The target is a hemerythrin-like domain-containing protein from Pseudomonadota. The binder, an antibody Fv, is modelled against a site formed by its helices.

Target sequence: MNIDKFKQQHVDILGNIATLRKLTQAGVAQNAPDIARLVVAMSSTIKLHLAVEDKVLYPALQNGQNVAMARMGKQFQEEMSVIAHTYEGFAQRWNTAHSLQHHEDDFRADANIVLRTLHERMQRENRDFYPRIEAL

Starting Fv: VH: QVQLQESGPGLVKPSQTLSLTCSFSGFSLKIRLYMDGWIRQPSGKGLEWLAYILLGVNTRYNPSLKSRLTISKDTSKNQVSLKITSVTAADTAVYFCARAGGRPVDYWGQGTLVTVSS VL: DIQMTQSTSSLSASVGDRVTITCRASQRIGDELAWYQQKPGKAVKLLIYYAKSLASGVPSRFSGSGSGTDYTLTISSLQQEDFATYFCQQEDFDTYTFGQGTKLEIK

Predicted starting complex, target first:
């Protein structure tokens, strides 16, 4: 199965994570409009990425004859649901410059967990999940 | 206020599996998102992280120890556990559980000493 | 792996002194650096995060500075309760590492 589009979506999301971290390090209040805009834009990208993975990639492993790979696909799908829900809440909290300017430390705390989780998950999919999908 | 308490065997024989449990109690209004994990400190030496769980779902292991470590979370008991297989004297240390709410480690347990000896 | 080096293993100082503890990373860490205080029989305490931000409840005499690979913890006027071991830590997405620690002792 060709998954080049999914890999490109990972590159895009990881690039946005890096940009968001750079803006945060340069100053949350100073960069609040840009941070808010990027948080909202990333929400759309992540939502699309997960919807296609949920419809196409996770079922491909779950419907195969290999029980271990089917279990892996189900586990990845369930874990991603938690990550997606967490990101949605994060985006709702931090979608305005006003929120960011008045709650800089709370934003940094949330962002560190959310962005690390996304980063770690995408690296794990690139390393462990996508090669198995490509072999189908 | 979040409180963390380690529970462990105290003494483990070489080649056995070391099992540790961290129980969480209390609450923090400031921590909505967090990771939980384990850090150890051999006597007179520095701190070494071992493993953590992000948001209760994503696990990460210290690469040098990865093949021997398993971290897990029991949400119903509010517990995080660590197993270390094939222990040696080098695994003798004080073991801390920890919670980080988007900062480096915000909350540490008091630590529990584990000695690996015949 | 990123290595964190605290070149001084112990320091002697008196109450009221200004104390500086240094930490060096083997590569740039983007200010993802924390400082901790460890006392015997007590839980480890976070002092500074993100290189310069003071943790909640930490006295203002503590401050963090530095960038790139070189970072510093400063205690502007040492108090009796500040005698402890101090660790730096870097936090990158792929690794966590701690410095060896610097023990601050009464002179």
């Amino acid at each position: 199965m060709n998954i080049d589009k999914f890999k490109q979506q990972h590159v895009d999301i990881l690039g946005n994570i890096a940009t968001l971290r750079k803006l945060t390090q340069a100053g949350v209040a100073q960069n609040a409009p840009d941070i808010a805009r990027l948080v909202v834009a990333m929400s759309s990208t992540i939502k699309l990425h997960l919807a296609v993975e949920d419809k196409v990639l996770y079922p491909a492993l779950q419907n195969g004859q290999n029980v271990a790979m089917a279990r892996m696909g189900k586990q990845f799908q369930e874990e991603m649901s938690v990550i997606a829900h967490t990101y949605e809440g994060f985006a709702q909290r931090w979608n305005t410059a006003h929120s960011l300017q008045h709650h800089e430390d709370d934003f940094r705390a949330d962002a560190n967990i959310v962005l690390r989780t996304l980063h770690e998950r995408m690296q794990r999919e690139n390393r462990d999940f996508y090669p198995r999908i490509e072999a189908l | 206020q979040v409180q963390l308490q380690e529970s462990g065997p105290g003494l483990v024989k070489p080649s056995q599996t070391l099992s540790l449990t961290c129980s969480f109690s209390g609450f923090s209004l400031k921590i909505r998102l967090y990771m939980d994990g384990w850090i150890r400190q051999p006597s007179g030496k520095g701190l070494e992280w071992l493993a953590y769980i992000l948001l209760g779902v994503n696990t990460r292991y210290n690469p040098s120890l990865k093949s021997r470590l398993t971290i897990s979370k029991d949400t119903s008991k509010n517990q995080v556990s660590l197993k270390i297989t094939s222990v040696t004297a080098a695994d003798t240390a004080v073991y801390f559980c920890a919670r980080a709410g988007g900062r480096p480690v915000d909350y540490w347990g008091q630590g529990t000493l584990v000695t690996v000896s015949s | 792996d990123i290595q964190m080096t605290q070149s001084t293993s112990s320091l002697s100082a008196s109450v009221g002194d200004r104390v500086t503890i240094t930490c060096r990373a083997s590569q740039r860490i983007g200010d993802e650096l924390a400082w901790y205080q460890q006392k015997p029989g007590k839980a480890v305490k976070l002092l500074i995060y993100y290189a310069k931000s003071l943790a909640s409840g930490v006295p203002s005499r503590f401050s963090g500075s530095g960038s790139g690979t070189d970072y510093t913890l400063t205690i502007s006027s040492l108090q009796q309760e500040d005698f402890a071991t101090y660790f730096c830590q870097q936090e990158d997405f792929d690794t966590y590492t701690f410095g060896q620690g610097t023990k601050l002792e009464i002179k």

Binder residues are marked HC (heavy chain) or LC (light chain), and unmarked residues are the target's. Numbering is sequential along each chain, not by an antibody scheme. All structures and mutation effects here come from computational prediction, not measurement.

## Mutant 1

Q: In CDR-H1, HC Arg32 lies against like-charged Arg93, and HC Leu33 touches Thr86, Asp110 and Ile113. What do HC p.Arg32Lys and HC p.Leu33Ile do?

A: They bring a large predicted loss, conservative as both are. The Fv cannot be reliably placed, so no contacts explain why.

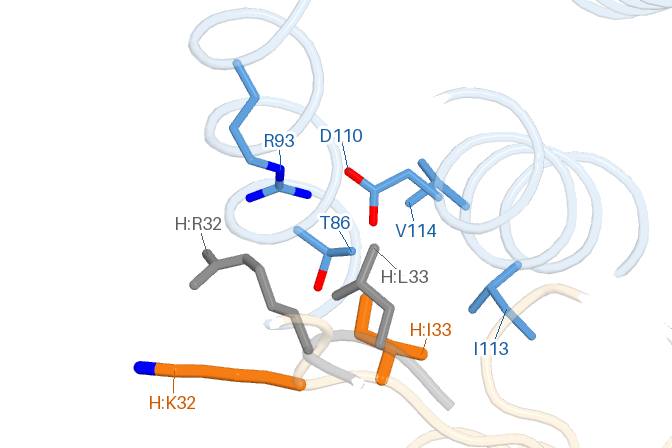
HC p.Arg32Lys and HC p.Leu33Ile near Thr86, Arg93 and Ile113, with old side chains gray, new ones orange and target residues blue. These views use one predicted model apiece and draw its polar contacts as dashes; a bond that most other predictions lack is treated as absent in the text.

## Mutant 2

Q: HC Tyr34 grazes Ile113, and LC Tyr50 rests on Arg108. How do HC p.Tyr34Gly and LC p.Tyr50Val fare?

A: The predicted loss is large, and the binding geometry is uncertain. Removing both rings may cost loop support as well as target contact.

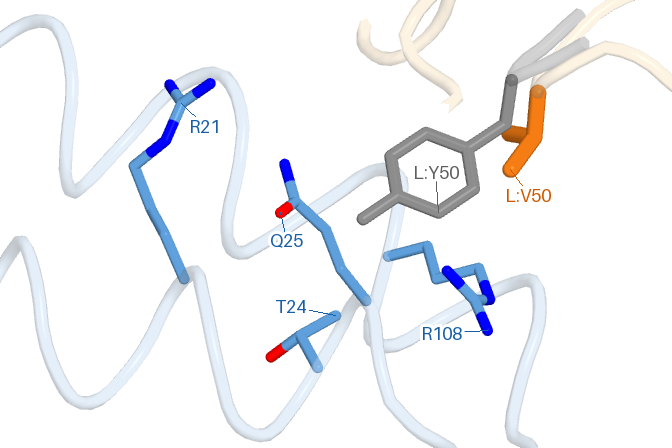
LC p.Tyr50Val, with Arg21, Gln25 and Arg108.

## Mutant 3

Q: HC Asn58 hydrogen-bonds to the Thr117 backbone, and the HC Gly102 backbone to Asn112. What follows from HC p.Asn58Val and HC p.Gly102Ser?

A: A predicted gain makes this the incumbent, the design that mutations now build on. HC Val58 packs against Ile83, Thr117 and Glu120, while HC Ser102 only brushes Ala109. Better CDR-H2 packing plausibly outweighs the lost hydrogen bonds, though neither mutation is tested alone.

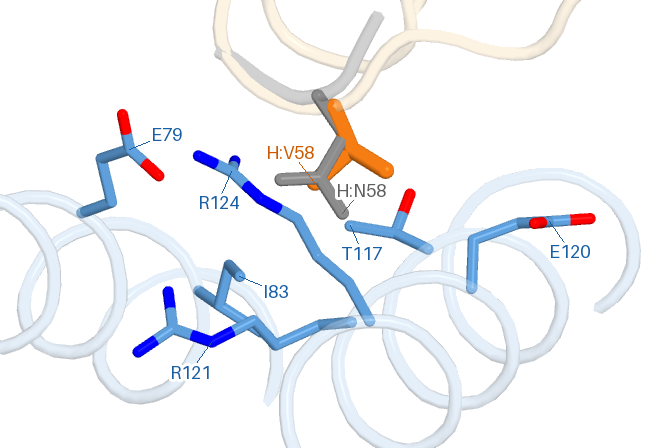
HC p.Asn58Val, with Ile83, Thr117 and Glu120.

## Mutant 4

Q: HC Leu33 now contacts Asp110, Ile113 and Val114, while LC Gly30 scarcely reaches Gln25. What about HC p.Leu33Ile with LC p.Gly30Tyr?

A: Both are carried forward on a predicted gain. HC Ile33 adds Thr86 and Phe90 to its contacts, and LC Tyr30 lies against Gln25. Either may improve the fit. In hindsight, HC Lys32 looks the likelier problem in mutant 1, although the background differs.

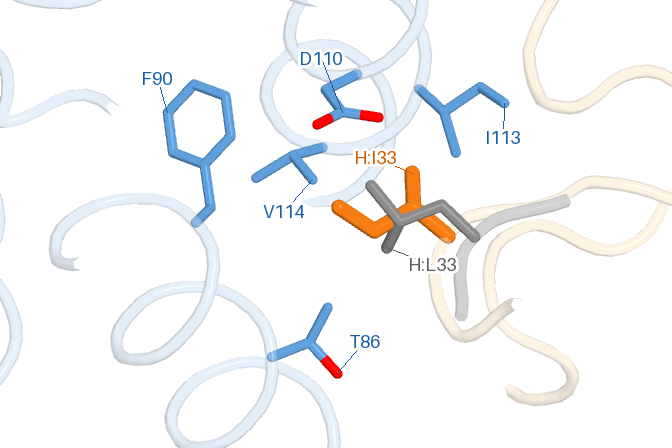
HC p.Leu33Ile, with Thr86, Phe90 and Val114.

## Mutant 5

Q: LC Tyr30 touches Gln25, and LC Tyr96 both packs against and hydrogen-bonds to Arg116. How do LC p.Tyr30Asp and LC p.Tyr96Val compare?

A: They give a predicted loss. LC Asp30 forms a salt bridge with Lys22, but LC Val96 makes no lasting contact and HC Ile33 sheds some packing. The new charge pair apparently cannot replace the tyrosines' contacts.

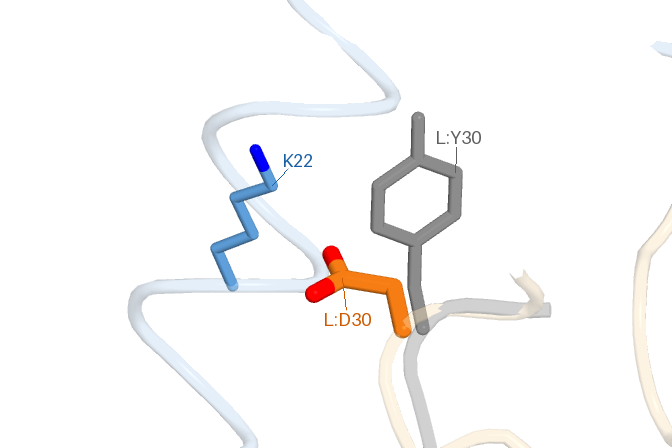
LC p.Tyr30Asp near Lys22, with the old binder overlaid on the new pose.

## Mutant 6

Q: HC Arg60 forms a salt bridge with Glu120, and LC Tyr30 sits against Gln25. What happens with HC p.Arg60Tyr and LC p.Tyr30Asn?

A: A large loss is predicted, with no dependable model of the complex. Losing the charge, the ring or both could be responsible.

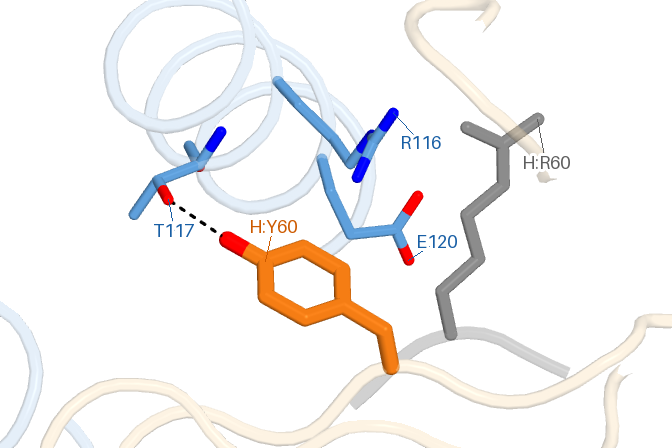
HC p.Arg60Tyr, with Arg116, Thr117 and Glu120.

## Mutant 7

Q: HC Val57 covers Glu79, Val82 and Ile83, and HC Val58 meets Thr117 and Glu120. What comes of HC p.Val57Leu and HC p.Val58Asn?

A: The result is a large predicted loss. HC Leu57 moves toward Gln75, Phe76 and Arg124, HC Asn58 regains its bond to the Thr117 backbone, and HC Ile33 leaves Phe90, Asp110 and Val114. The compact valines may seat both loops better.

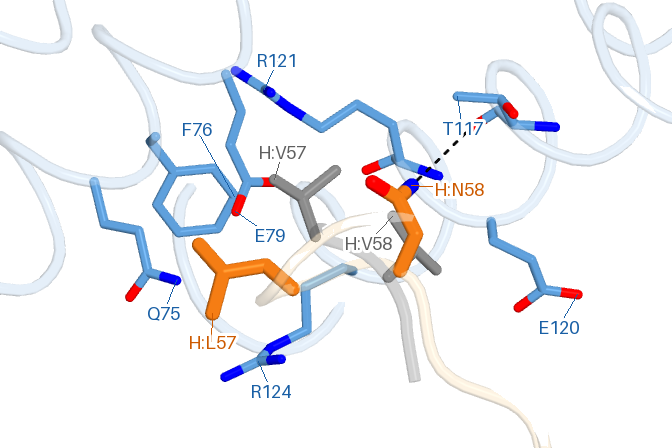
HC p.Val57Leu and HC p.Val58Asn near Phe76, Glu79 and Thr117, with the old binder overlaid on the new pose.

## Mutant 8

Q: HC Tyr52 leans on Arg116, and HC Ser102 skims Ala109. What is the effect of HC p.Tyr52Glu and HC p.Ser102Gly?

A: This pair yields a predicted gain and becomes the incumbent. HC Glu52 and LC Glu91 both form salt bridges with Arg116, and LC Glu32 hydrogen-bonds to Asn112, although HC Arg60 loses its bridge to Glu120. Surrounding Arg116 with negative charge probably helps. The restored HC Gly102 makes little contact but may also ease CDR-H3's conformation.

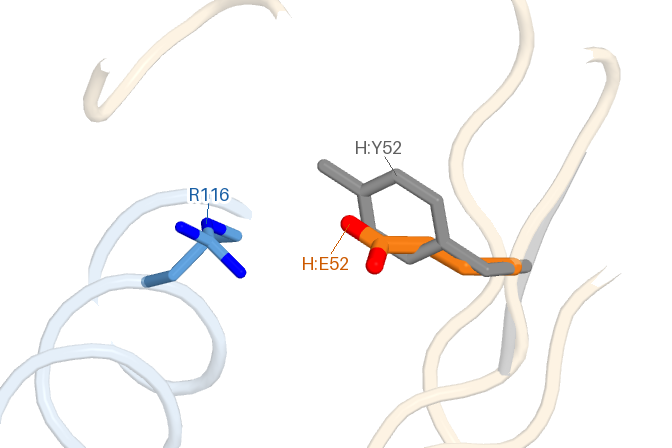
HC p.Tyr52Glu beside Arg116.

## Mutant 9

Q: HC Leu55 contacts Thr86 and Thr117, and HC Arg60 lies along Glu120 and like-charged Arg116. How do HC p.Leu55Val and HC p.Arg60Leu perform?

A: They cause a large predicted loss. The Fv shifts: HC Val55 disengages, HC Leu60 lands on Arg21 and Lys22, and the bridges from HC Arg103 to Asp106 and LC Glu91 to Arg116 break. One or both longer side chains may hold the orientation.

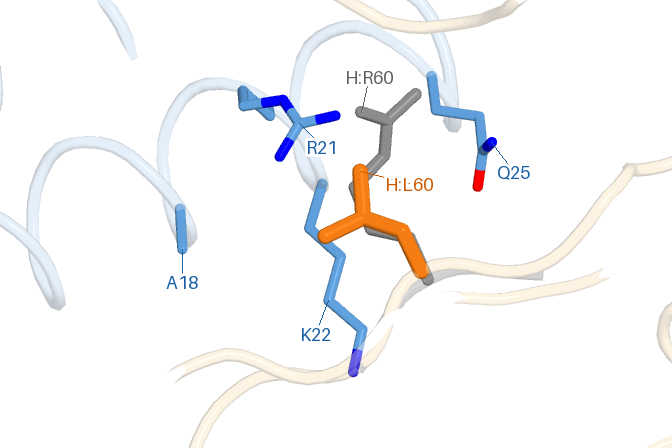
HC p.Arg60Leu near Arg21 and Lys22, with the old binder overlaid on the new pose.

## Mutant 10

Q: HC Val57 sits on Glu79, Val82 and Ile83, while HC Ala100 just reaches Ile113. What do HC p.Val57Lys and HC p.Ala100Met change?

A: The prediction is a loss. HC Lys57 pairs with Glu78 but keeps only Val82 of its former neighbours, HC Met100 adds no packing, and HC Leu54 loses Arg116 and Thr117. The salt bridge seems a poor trade for close fit.

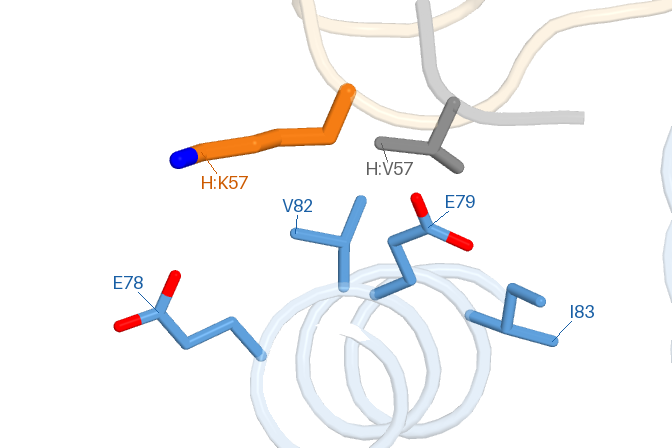
HC p.Val57Lys, with Glu78, Val82 and Ile83.

## Mutant 11

Q: HC Leu55 touches Thr86 and Thr117, and LC Phe93 nestles among Ile17, Arg21, Leu115, Arg116 and His119. What about HC p.Leu55Phe with LC p.Phe93Trp?

A: A predicted loss follows. HC Phe55 adds Ile113 and Val114, LC Trp93 keeps the same partners, and HC Ile33 loses Thr86. Crowding is possible, but the contacts do not clearly explain the result.

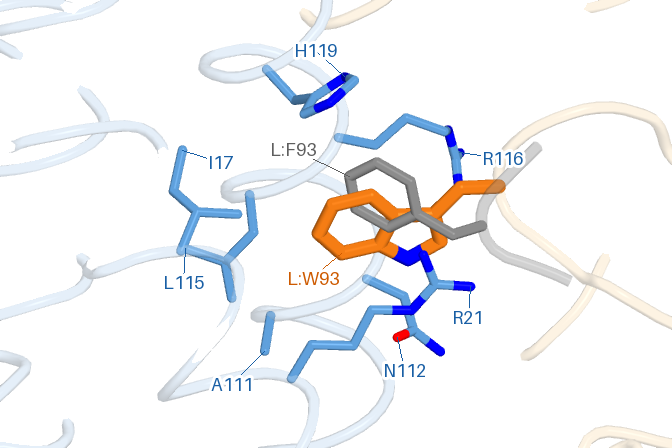
LC p.Phe93Trp, with Ile17, Arg21, Leu115 and His119.

## Mutant 12

Q: HC Leu55 spans Thr86 and Thr117, and HC Arg103 pairs with Asp106. Where do HC p.Leu55Tyr and HC p.Arg103Met lead?

A: They lead to a large predicted loss and no trustworthy pose. A bulky polar ring may fit poorly, and methionine cannot keep the salt bridge.

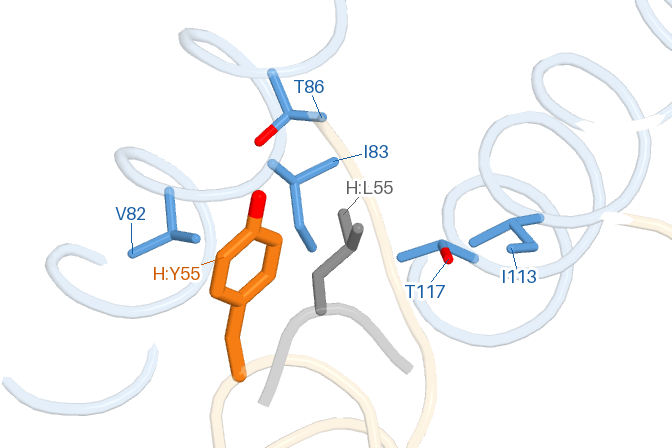
HC p.Leu55Tyr near Thr86 and Thr117, with the mutant overlaid on the incumbent's pose.

## Mutant 13

Q: HC Val58 meets Thr117 and Glu120, and LC Phe93 occupies the patch around Ile17 and Leu115. How do HC p.Val58Phe and LC p.Phe93Arg fare?

A: The mutant suffers a large predicted loss. HC Phe58 reaches Glu79, Val82, Ile83 and Thr117, but LC Arg93 only grazes Arg21 and Arg116. A cation probably suits this arginine-flanked, partly hydrophobic patch poorly.

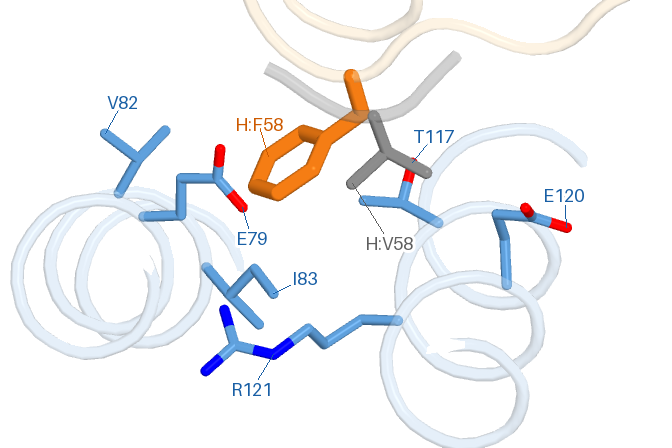
HC p.Val58Phe, with Val82, Ile83 and Thr117.

## Mutant 14

Q: Framework residue LC Tyr49 rests on Asp105, and LC Asp92 brushes Arg116. What results from LC p.Tyr49Asn and LC p.Asp92Met?

A: The prediction is essentially unchanged, and the incumbent stays. LC Asn49 has no stable contact, and LC Met92 skims Arg21 and Gln25, suggesting that both positions are peripheral.

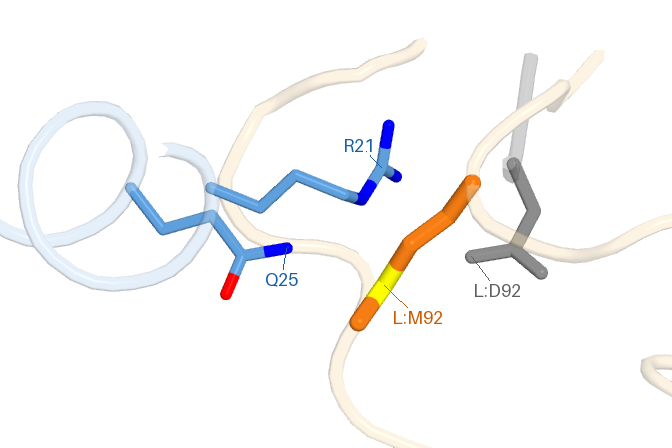
LC p.Asp92Met, with Arg21 and Gln25.

## Mutant 15

Q: HC Tyr34 lightly touches Ile113, and HC Leu54 lies on Arg116 and Thr117. What do HC p.Tyr34Ile and HC p.Leu54Tyr bring?

A: They bring a predicted loss. HC Ile34 remains marginal. HC Tyr54 adds Ile113 and hydrogen-bonds to Arg116, which loses its salt bridges to HC Glu52 and LC Glu91. The new tyrosine may disrupt that network.

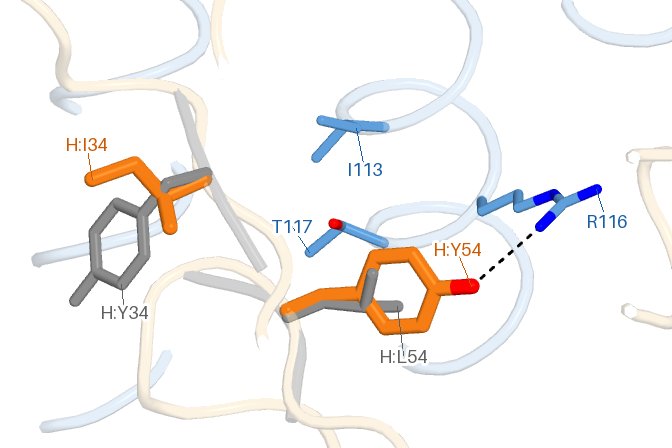
HC p.Leu54Tyr and HC p.Tyr34Ile, with Ile113, Arg116 and Thr117.

## What the target favors

Mutant 8 is the best overall, a large predicted gain over the start. It carries HC p.Leu33Ile, HC p.Tyr52Glu, HC p.Asn58Val and LC p.Gly30Tyr.

Final Fv: VH: QVQLQESGPGLVKPSQTLSLTCSFSGFSLKIRIYMDGWIRQPSGKGLEWLAEILLGVVTRYNPSLKSRLTISKDTSKNQVSLKITSVTAADTAVYFCARAGGRPVDYWGQGTLVTVSS VL: DIQMTQSTSSLSASVGDRVTITCRASQRIYDELAWYQQKPGKAVKLLIYYAKSLASGVPSRFSGSGSGTDYTLTISSLQQEDFATYFCQQEDFDTYTFGQGTKLEIK

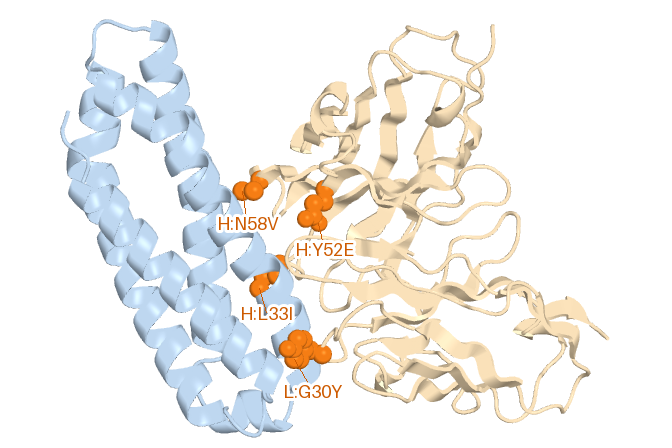
The final complex, with the target pale blue, the binder pale orange and side chains that differ from the start as orange spheres.

Because mutations come in pairs, individual preferences are inferences. The predictions favor acidic HC Glu52 and LC Glu91 around Arg116, supported by LC Tyr96. They favor moderately sized aliphatic side chains (HC Ile33, HC Leu54, HC Leu55, HC Val57 and HC Val58) across the helical surface bearing Val82, Thr86, Ile113 and Thr117. Aromatic rings suit the light chain's contacts: LC Phe93 by Ile17 and Leu115, LC Tyr30 by Gln25 and LC Tyr50 by Arg108. HC Arg60 and HC Arg103 appear worth keeping near Glu120 and Asp106, respectively.

The predictions disfavor extra bulk in CDR-H2, a positive charge in place of LC Phe93, and new polar contacts made at the expense of packing or the Arg116 salt bridges.